User: The target is a DUF4176 domain-containing protein from Streptococcus, and the binder is an 85-residue minibinder. The site poses a mixed problem. Greasy side chains such as Leu5, Leu65, Phe67, Val71, Phe75 and Leu79 want to be covered, yet between them lie backbone groups that want hydrogen bonds and charges such as Asp77. How should a binder satisfy both?

Target: MKQQLPIGSVVMVKGSSQPLMIVSQFPVTTLDGQTGYFDFGAVILPSGLTGKELIFFNKEDIERLVFVGYVDVTFQDLLQRYDELIADIPYPRLTVPERAGAADEA
Starting binder: GKRIFEATVRMYVQDIEDPGDFELKQERIMHIRARDDEDALDVIYEIVAIFYPFLVGPDDPNPDKKAVKVEVTLRGKTYYKLIKN

The predicted pose of the binder on its target:
């Protein structure tokens, strides 16, 4: 599976009209009492990071790739260690429909 | 040993049935670690292959009819590879 994008990549995701710039890989967050991770954390362009909040999503939520970010040796290392890094996360992978449904469900 | 290579990488998407009709999607400078020029090209091609589903587009109606043409300029020489589904 190694479908991954480097930091700085800009994408359009389902349900948003604003472009998002990826600034985090495998972010862990807690939502409605459930701790888990997403593939990406991002900021809204053009304003970027205006507080502490990121927008979280997964590769399957991406509708369009606008800009491939910076490919360097650290991204190369991430790709080589991808399965190991994921296996070390002690939380489940969250999905956007599950996250949205959890906000509406008791 | 391995050393750091700098390469200019152009990623084009083309229709397999009309290979003369292609579109530049991305152009980036990449920095990767590799043993020599041949290894560096292989590393770059592998990384671009990871981008393939995003370069073609996840909403493309005919993804099996597309290919990614990769142009790599490395140490003053230019190389090409076609990545197919």
């Amino acid at each position: 599976m190694k479908q991954q994008l480097p930091i700085g990549s800009v994408v359009m995701v389902k349900g948003s009209s604003q472009p998002l710039m990826i600034v985090s890989q495998f972010p862990v967050t807690t939502l409605d009492g459930q701790t888990g991770y997403f593939d990406f954390g991002a900021v809204i362009l053009p304003s970027g990071l205006t507080g502490k909040e990121l927008i979280f999503f997964n590769k399957e939520d991406i509708e369009r790739l606008v800009f491939v970010g910076y490919v360097d040796v650290t991204f190369q290392d991430l790709l080589q260690r991808y399965d190991e890094l994921i296996a070390d996360i002690p939380y489940p992978r969250l999905t956007v429909p599950e996250r949205a449904g959890a906000a509406d469900e008791a | 040993g391995k050393r750091i290579f700098e390469a200019t990488v152009r990623m084009y998407v083309q229709d397999i049935e009309d290979p003369g009709d292609f579109e530049l999607k991305q152009e980036r400078i990449m920095h990767i670690r590799a043993r020599d020029d041949e290894d560096a090209l292989d590393v770059i091609y592998e990384i671009v292959a990871i981008f393939y589903p995003f370069l073609v587009g996840p909403d493309d109606p005919n993804p099996d009819k597309k290919a990614v043409k990769v142009e790599v300029t490395l140490r003053g020489k230019t190389y090409y590879k076609l990545i197919k589904n």

Reply: Take it one design at a time, each compared with the best so far, the template. Every verdict on binding here is a prediction that rests on a computed score of a modelled interface; the structures are modelled too, and nothing is measured. At the start, the binder meets the target with strand 2 (Gln26 to Arg33) and helix 1 (Val43 to Phe54).

User: Start on strand 2. How does the double swap Arg28Gln with Arg33Lys alter the way the binder recognises the target?

Reply: Recognition is predicted to be about the same, so the template stays. Arg28 touches target Phe67 and its side chain hydrogen-bonds to the backbone of Val68; Gln28 touches Val68 and bonds to the backbone of Gly69 instead. Lys33 keeps all that Arg33 has: contact with Val73, a backbone hydrogen bond to Gln76 and a salt bridge with Asp77. Probably the retained positive charge helps keep things level.

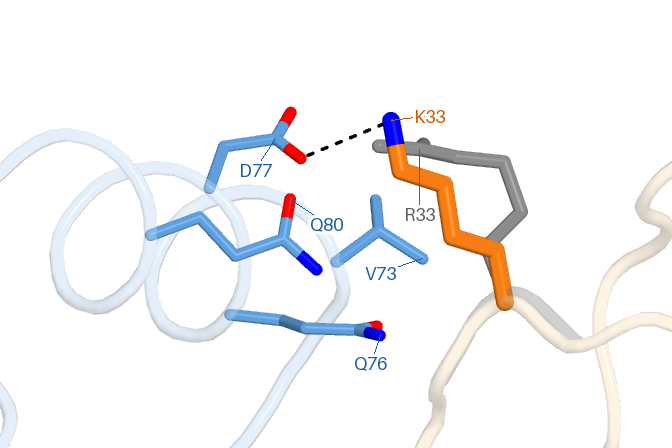
Arg33Lys in close-up, with the old side chain gray, the new one orange, and target residues Val73, Gln76, Asp77 and Gln80 blue. Throughout, dashed lines are the polar contacts of just the one model drawn; some don't hold up in repeat predictions, and the text doesn't count them.

User: On helix 1, Phe51 sits against Leu5, Pro6, Val68, Val71 and Phe75. Is the Phe51Ala variant worth pursuing for binding?

Reply: No, it is predicted to bind far worse, and the template stands. Ala51 has no steady contact with the target, and nearby Phe54 loses its touch on Gln3. The likely reason is size: a methyl group can't fill the space an aromatic ring occupies among those greasy residues.

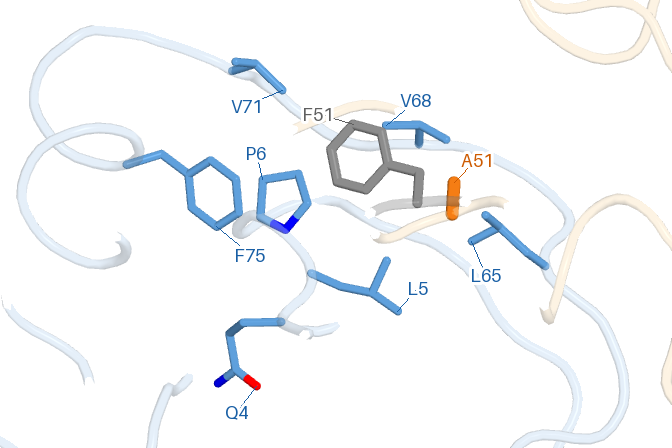
Phe51Ala beside target residues Gln4, Leu5, Pro6, Leu65, Val68, Val71 and Phe75.

User: Pro58 lies in a loop, against target Glu63. How does the Pro58Arg variant compare with the template in affinity?

Reply: It is predicted to match the template closely, so nothing is carried forward. Proline's contact with Glu63 gives way to a hydrogen bond between the two backbones. The new positive charge faces an acidic residue, but no salt bridge appears in the model, which may be why there is no gain.

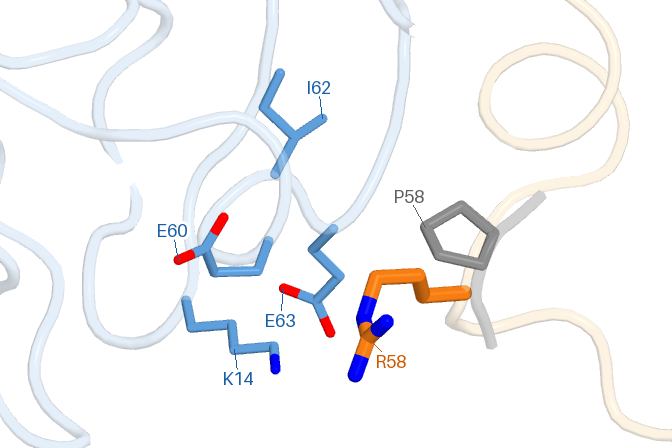
Pro58Arg beside target residues Lys14, Glu60, Ile62 and Glu63.

User: Back to strand 2. Gln26 touches Phe67 and Val68, and its side chain hydrogen-bonds to the backbone of Val68. How does Gln26Met alter recognition?

Reply: Recognition is predicted to worsen, and the template is kept. Met26 still touches Phe67 and Val68 and even adds Leu65, but it can't make the hydrogen bond. The extra greasy contact apparently doesn't repay that loss.

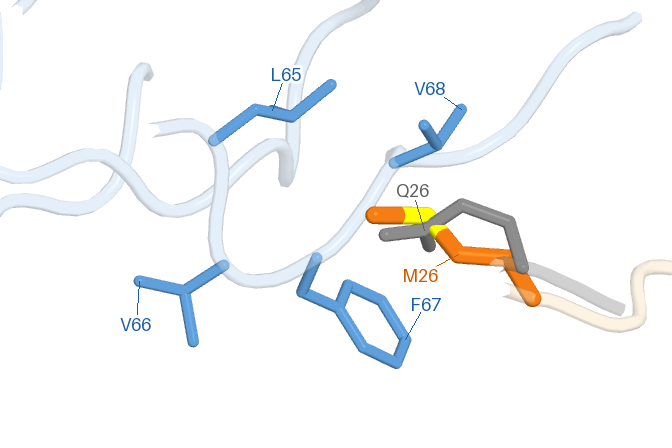
Gln26Met beside target residues Leu65, Val66, Phe67 and Val68.

User: Met30, on the same strand, rests on Val71. Is Met30Glu worth pursuing?

Reply: No, the prediction is weaker binding, so the template remains. Glu30 still reaches Val71, but a negative charge is probably a poor partner for a greasy valine. The surroundings change too: Arg28 loses its contacts with Phe67 and Val68, and Ile32 loses Gln76, while Met11 picks up Val68.

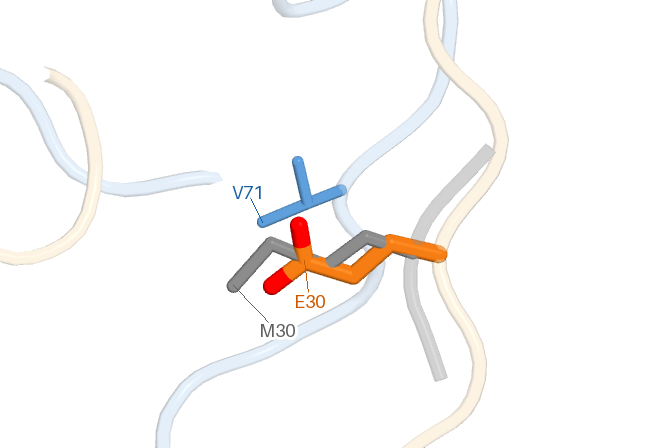
Met30Glu beside target residue Val71.

User: Phe54, near the end of helix 1, covers Gln3, Leu5, Ile62 and Leu65. How does Phe54Leu compare with the template in affinity?

Reply: The two are predicted to be about equal, and the template stays. Leu54 gives up Gln3 but keeps Leu5, Ile62 and Leu65. A smaller greasy side chain seems to be enough for that pocket.

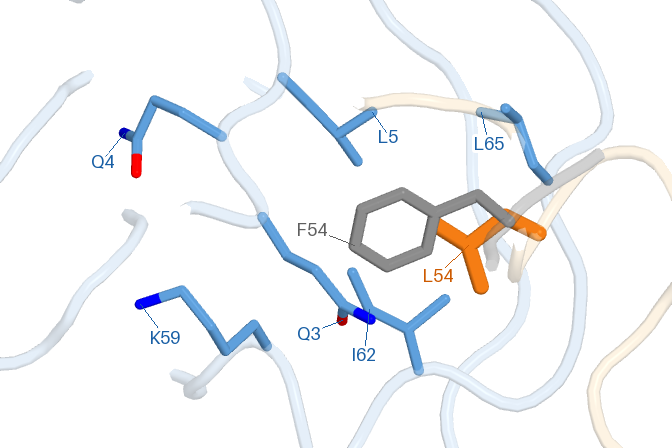
Phe54Leu beside target residues Gln3, Gln4, Leu5, Lys59, Ile62 and Leu65.

User: Its neighbour Pro53 touches Gln3. How does Pro53Tyr alter recognition?

Reply: It is predicted to leave recognition about unchanged, so the template holds. Despite its size, Tyr53 makes only a fleeting contact with Gln3. The larger ring probably finds little to press against here.

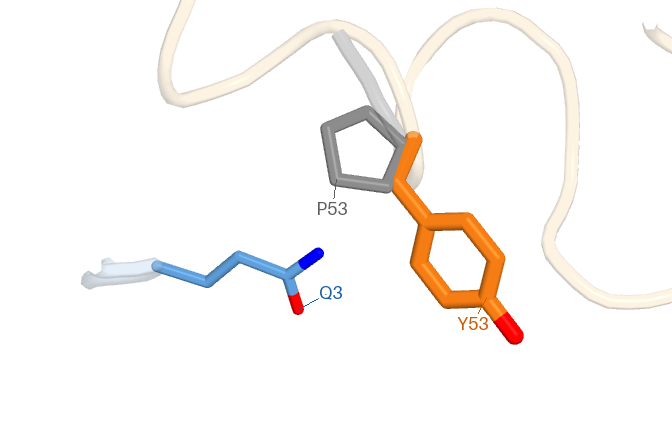
Pro53Tyr beside target residue Gln3.

User: Return to position 54, this time with a much smaller side chain. Is Phe54Ala worth pursuing?

Reply: No, it is predicted to bind worse, and the template is retained. Ala54 keeps only Leu65, and the whole binding pose shifts. Gln26 loses its contacts with Phe67 and Val68, including the hydrogen bond; Arg28, Ile50 and Pro53 gain new ones. Since leucine holds level here, the trouble with alanine is probably too little greasy bulk.

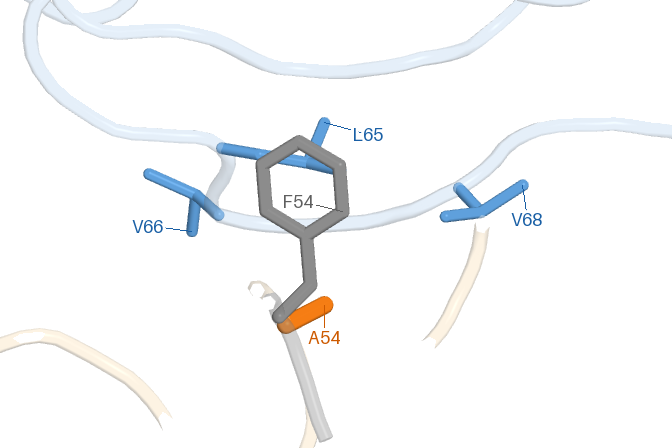
Phe54Ala beside target residues Leu65, Val66 and Val68, with the old binder laid onto the new pose.

User: Arg28 returns, now with its charge reversed. How does Arg28Glu compare with the template in affinity?

Reply: It is predicted to rank about the same, so the template is unchanged. Glu28 loses the contact with Phe67 and the hydrogen bond to Val68, and only grazes Val68, Gly69 and Val71. Those losses would suggest a penalty, and the contacts don't explain why none appears.

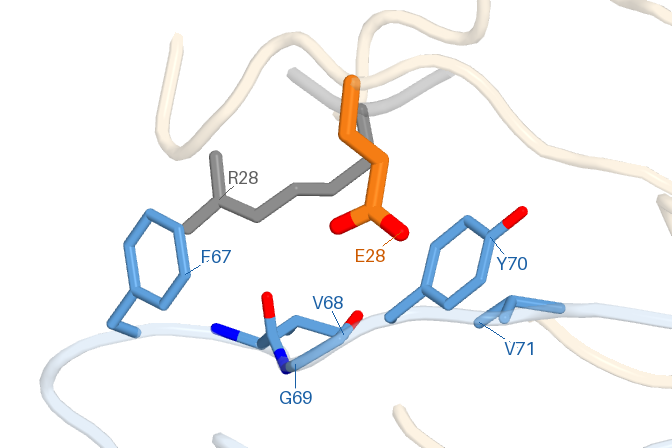
Arg28Glu beside target residues Phe67, Val68, Gly69, Tyr70 and Val71.

User: Ile47, on helix 1, packs against Val71 and Leu79. How does Ile47Leu alter recognition?

Reply: Recognition is predicted to worsen, and the template stays. Leu47 trades both contacts for one with Phe75, and Ile32 loses Gln76. The two side chains are equally greasy and the same size, so the difference presumably lies in their branching and how it fits.

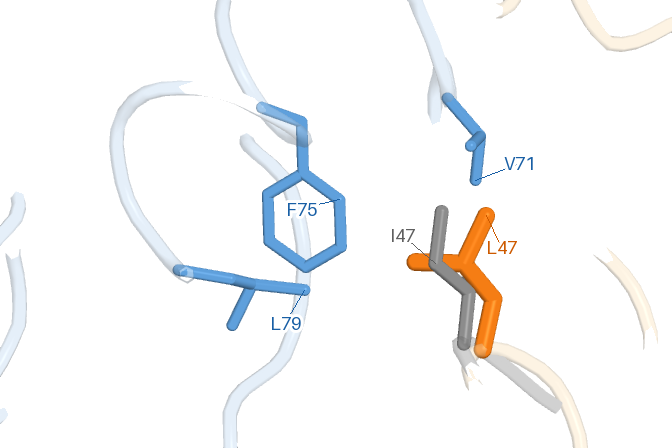
Ile47Leu beside target residues Val71, Phe75 and Leu79.

User: Position 51 again, with a small side chain that carries a hydroxyl. Is Phe51Thr worth pursuing?

Reply: No, it is predicted to bind far worse, so the template stands. Thr51 only brushes Gln4 and Leu5, and the contacts with Pro6, Val68, Val71 and Phe75 are gone. As with alanine, the side chain is probably too small to cover this greasy patch.

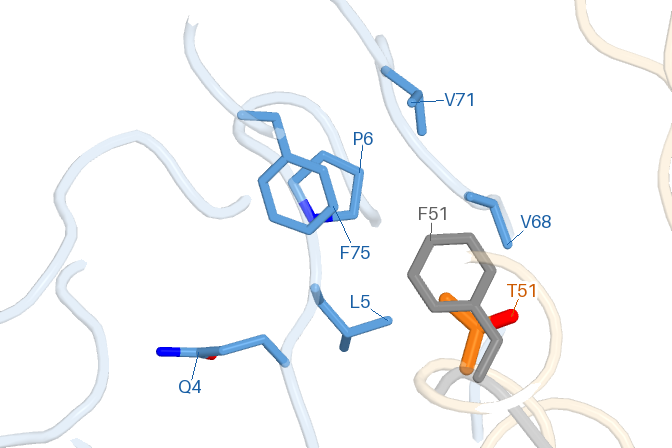
Phe51Thr beside target residues Gln4, Leu5, Pro6, Val68, Val71 and Phe75.

User: Now a pair: Phe5Tyr on strand 1, where Phe5 has no steady contact with the target, and Ile50Ser on helix 1, where Ile50 packs on Gln3, Gln4 and Leu79. How does the pair compare with the template in affinity?

Reply: It is predicted to outperform the template, and both swaps are carried forward. Tyr5 still makes no steady contact. Ser50 keeps Leu79, and its backbone now hydrogen-bonds with that of Gln4. Nearby, Ile47 gains Phe75, Phe51 gains Gln4 and Phe54 gains Lys59. Perhaps the smaller serine lets the helix settle closer, but the swaps come together, so neither can be given the credit.

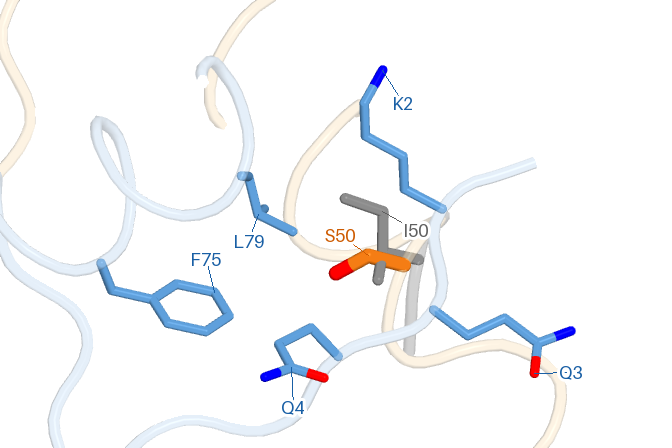
Ile50Ser beside target residues Lys2, Gln3, Gln4, Phe75 and Leu79.

User: On this new template, how does Arg33Gln with Phe54Met alter recognition?

Reply: Recognition is predicted to worsen, and the template is kept. Gln33 holds on to Val73 and the backbone hydrogen bond to Gln76 but loses the salt bridge with Asp77, as an uncharged side chain must. Met54 keeps Ile62 and Leu65 but drops Gln3, Leu5 and Lys59. Either loss could matter, and this design can't separate them.

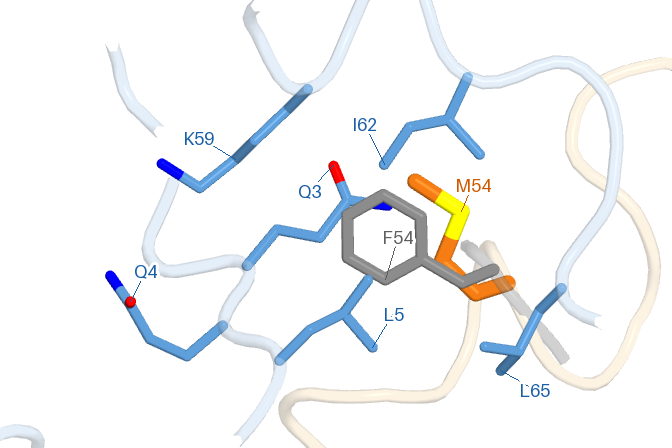
Phe54Met beside target residues Gln3, Gln4, Leu5, Lys59, Ile62 and Leu65.

User: Is the Gln26Ile and Arg33Trp variant worth pursuing? In the template, the Gln26 side chain hydrogen-bonds to the backbone of both Val66 and Val68.

Reply: No, it is predicted to bind far worse, so the template remains. Ile26 still touches Phe67 and Val68 but can't make those hydrogen bonds. Trp33 keeps Val73 and the backbone bond to Gln76 but has no charge for Asp77. The backbone pairing of Ser50 with Gln4 also disappears. Lost polar partners probably contribute, though the two swaps can't be told apart.

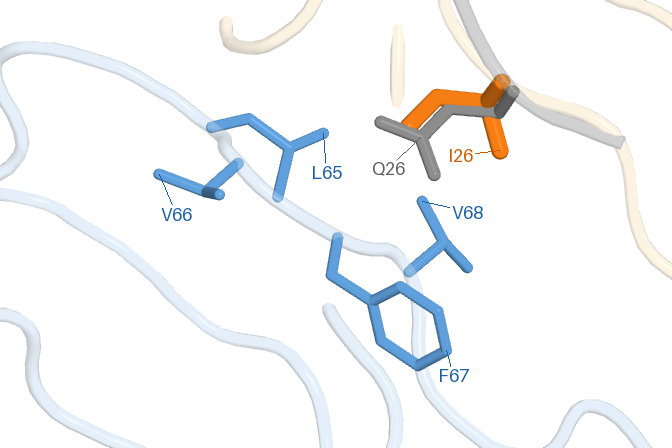
Gln26Ile beside target residues Leu65, Val66, Phe67 and Val68.

User: Position 53 again. How does Pro53Leu compare with the template in affinity?

Reply: It is predicted to do better, and Leu53 joins the template. It still touches Gln3, and its backbone now hydrogen-bonds to Gln3, as do those of Ala49 and Tyr52. Unlike leucine, proline has no backbone N–H to offer, which may be part of the reason. The gain comes even though Phe51 loses Gln4, Pro6 and Val71.

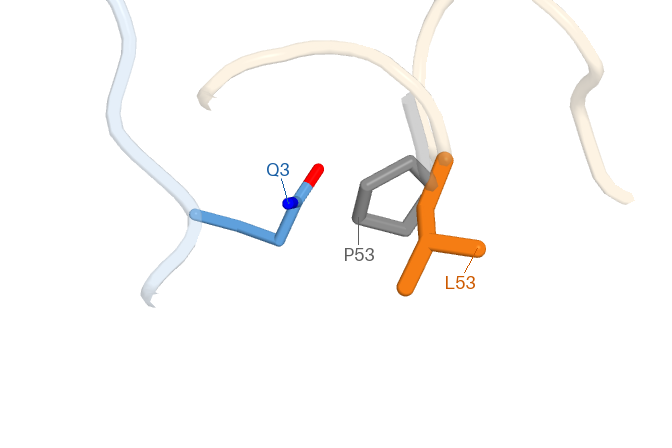
Pro53Leu beside target residue Gln3.

User: With that in place, how does Arg28Tyr alter recognition?

Reply: Recognition is predicted to become far worse, so the template stays. Tyr28 swaps Phe67 and the Val68 hydrogen bond for contact with Val71. Phe51 regains Gln4 and Pro6, but Gln26 loses its bond to Val66, and His31 loses its backbone pairing with Val71 and its contact with Asp72. A bulky ring probably fits badly here and disturbs the strand.

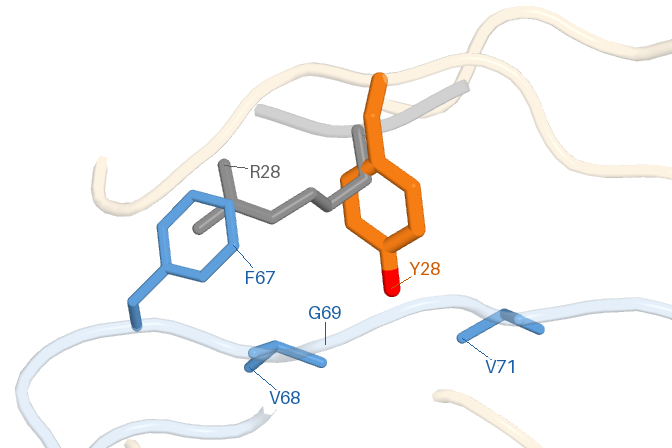
Arg28Tyr beside target residues Phe67, Val68, Gly69 and Val71.

User: And Arg28Met, is that worth pursuing?

Reply: Yes, it is predicted to bind better, and Met28 is carried forward. It touches Val68 and Val71, giving up Phe67 and the hydrogen bond to Val68. Phe51 regains Gln4, Pro6 and Val71, while Gln26 loses Val66 and Ile47 loses Leu79. A slim, flexible, greasy side chain probably suits these valines better than a ring.

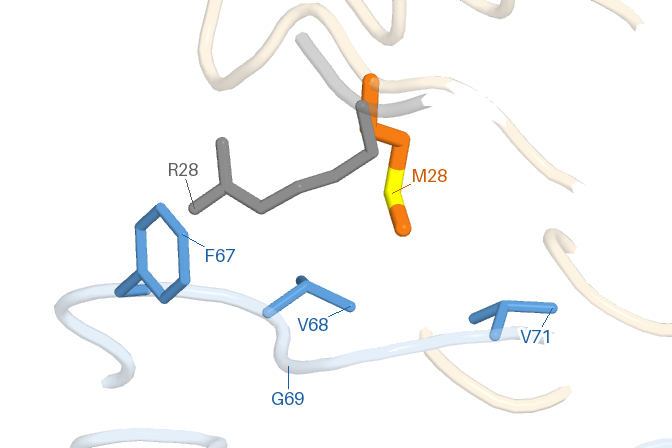
Arg28Met beside target residues Phe67, Val68, Gly69 and Val71.

User: Which design ends up best?

Reply: The last one, with Phe5Tyr, Arg28Met, Ile50Ser and Pro53Leu. It is predicted to bind far better than the starting design, and its modelled interface is confident.

Final binder: GKRIYEATVRMYVQDIEDPGDFELKQEMIMHIRARDDEDALDVIYEIVASFYLFLVGPDDPNPDKKAVKVEVTLRGKTYYKLIKN

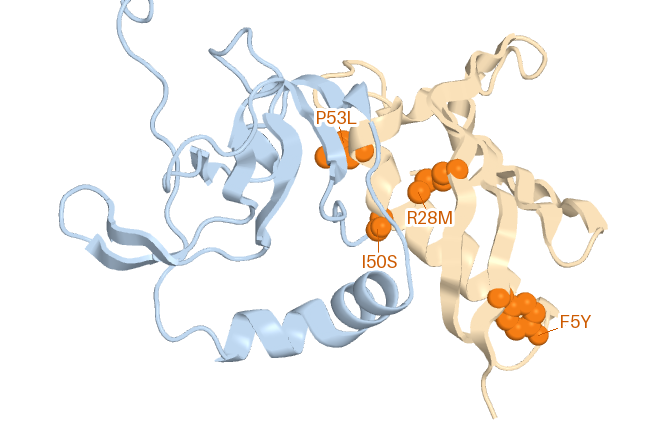
The whole final complex, with the target pale blue, the binder pale orange, and the side chains that differ from the start as orange spheres.

User: So what does this target want from a binder?

Reply: The predictions favor a greasy helix beside a strand that keeps its polar partners. On the helix, position 51 needs bulk: phenylalanine works, while alanine and threonine fail badly. Position 54 accepts phenylalanine or leucine but not alanine; methionine is doubtful, having been tried only alongside Arg33Gln. Position 47 prefers isoleucine to leucine. Leucine at 53 helps, whereas tyrosine there changes little. Serine at 50 looks favorable, but only as part of a pair.

On the strand, keep glutamine at 26, whose side chain bonds to the target's backbone; methionine is worse, and isoleucine fared badly in a pair. Keep a greasy residue at 30, not glutamate. At 33, a positive charge facing Asp77 looks wise, though its loss was only seen alongside other swaps. At 28, methionine is favored and tyrosine is to be avoided; charge seems to matter little, since glutamate matches arginine.

Above all, avoid shrinking the side chains that cover the greasy patch, and don't trade away a hydrogen bond at 26 for more grease.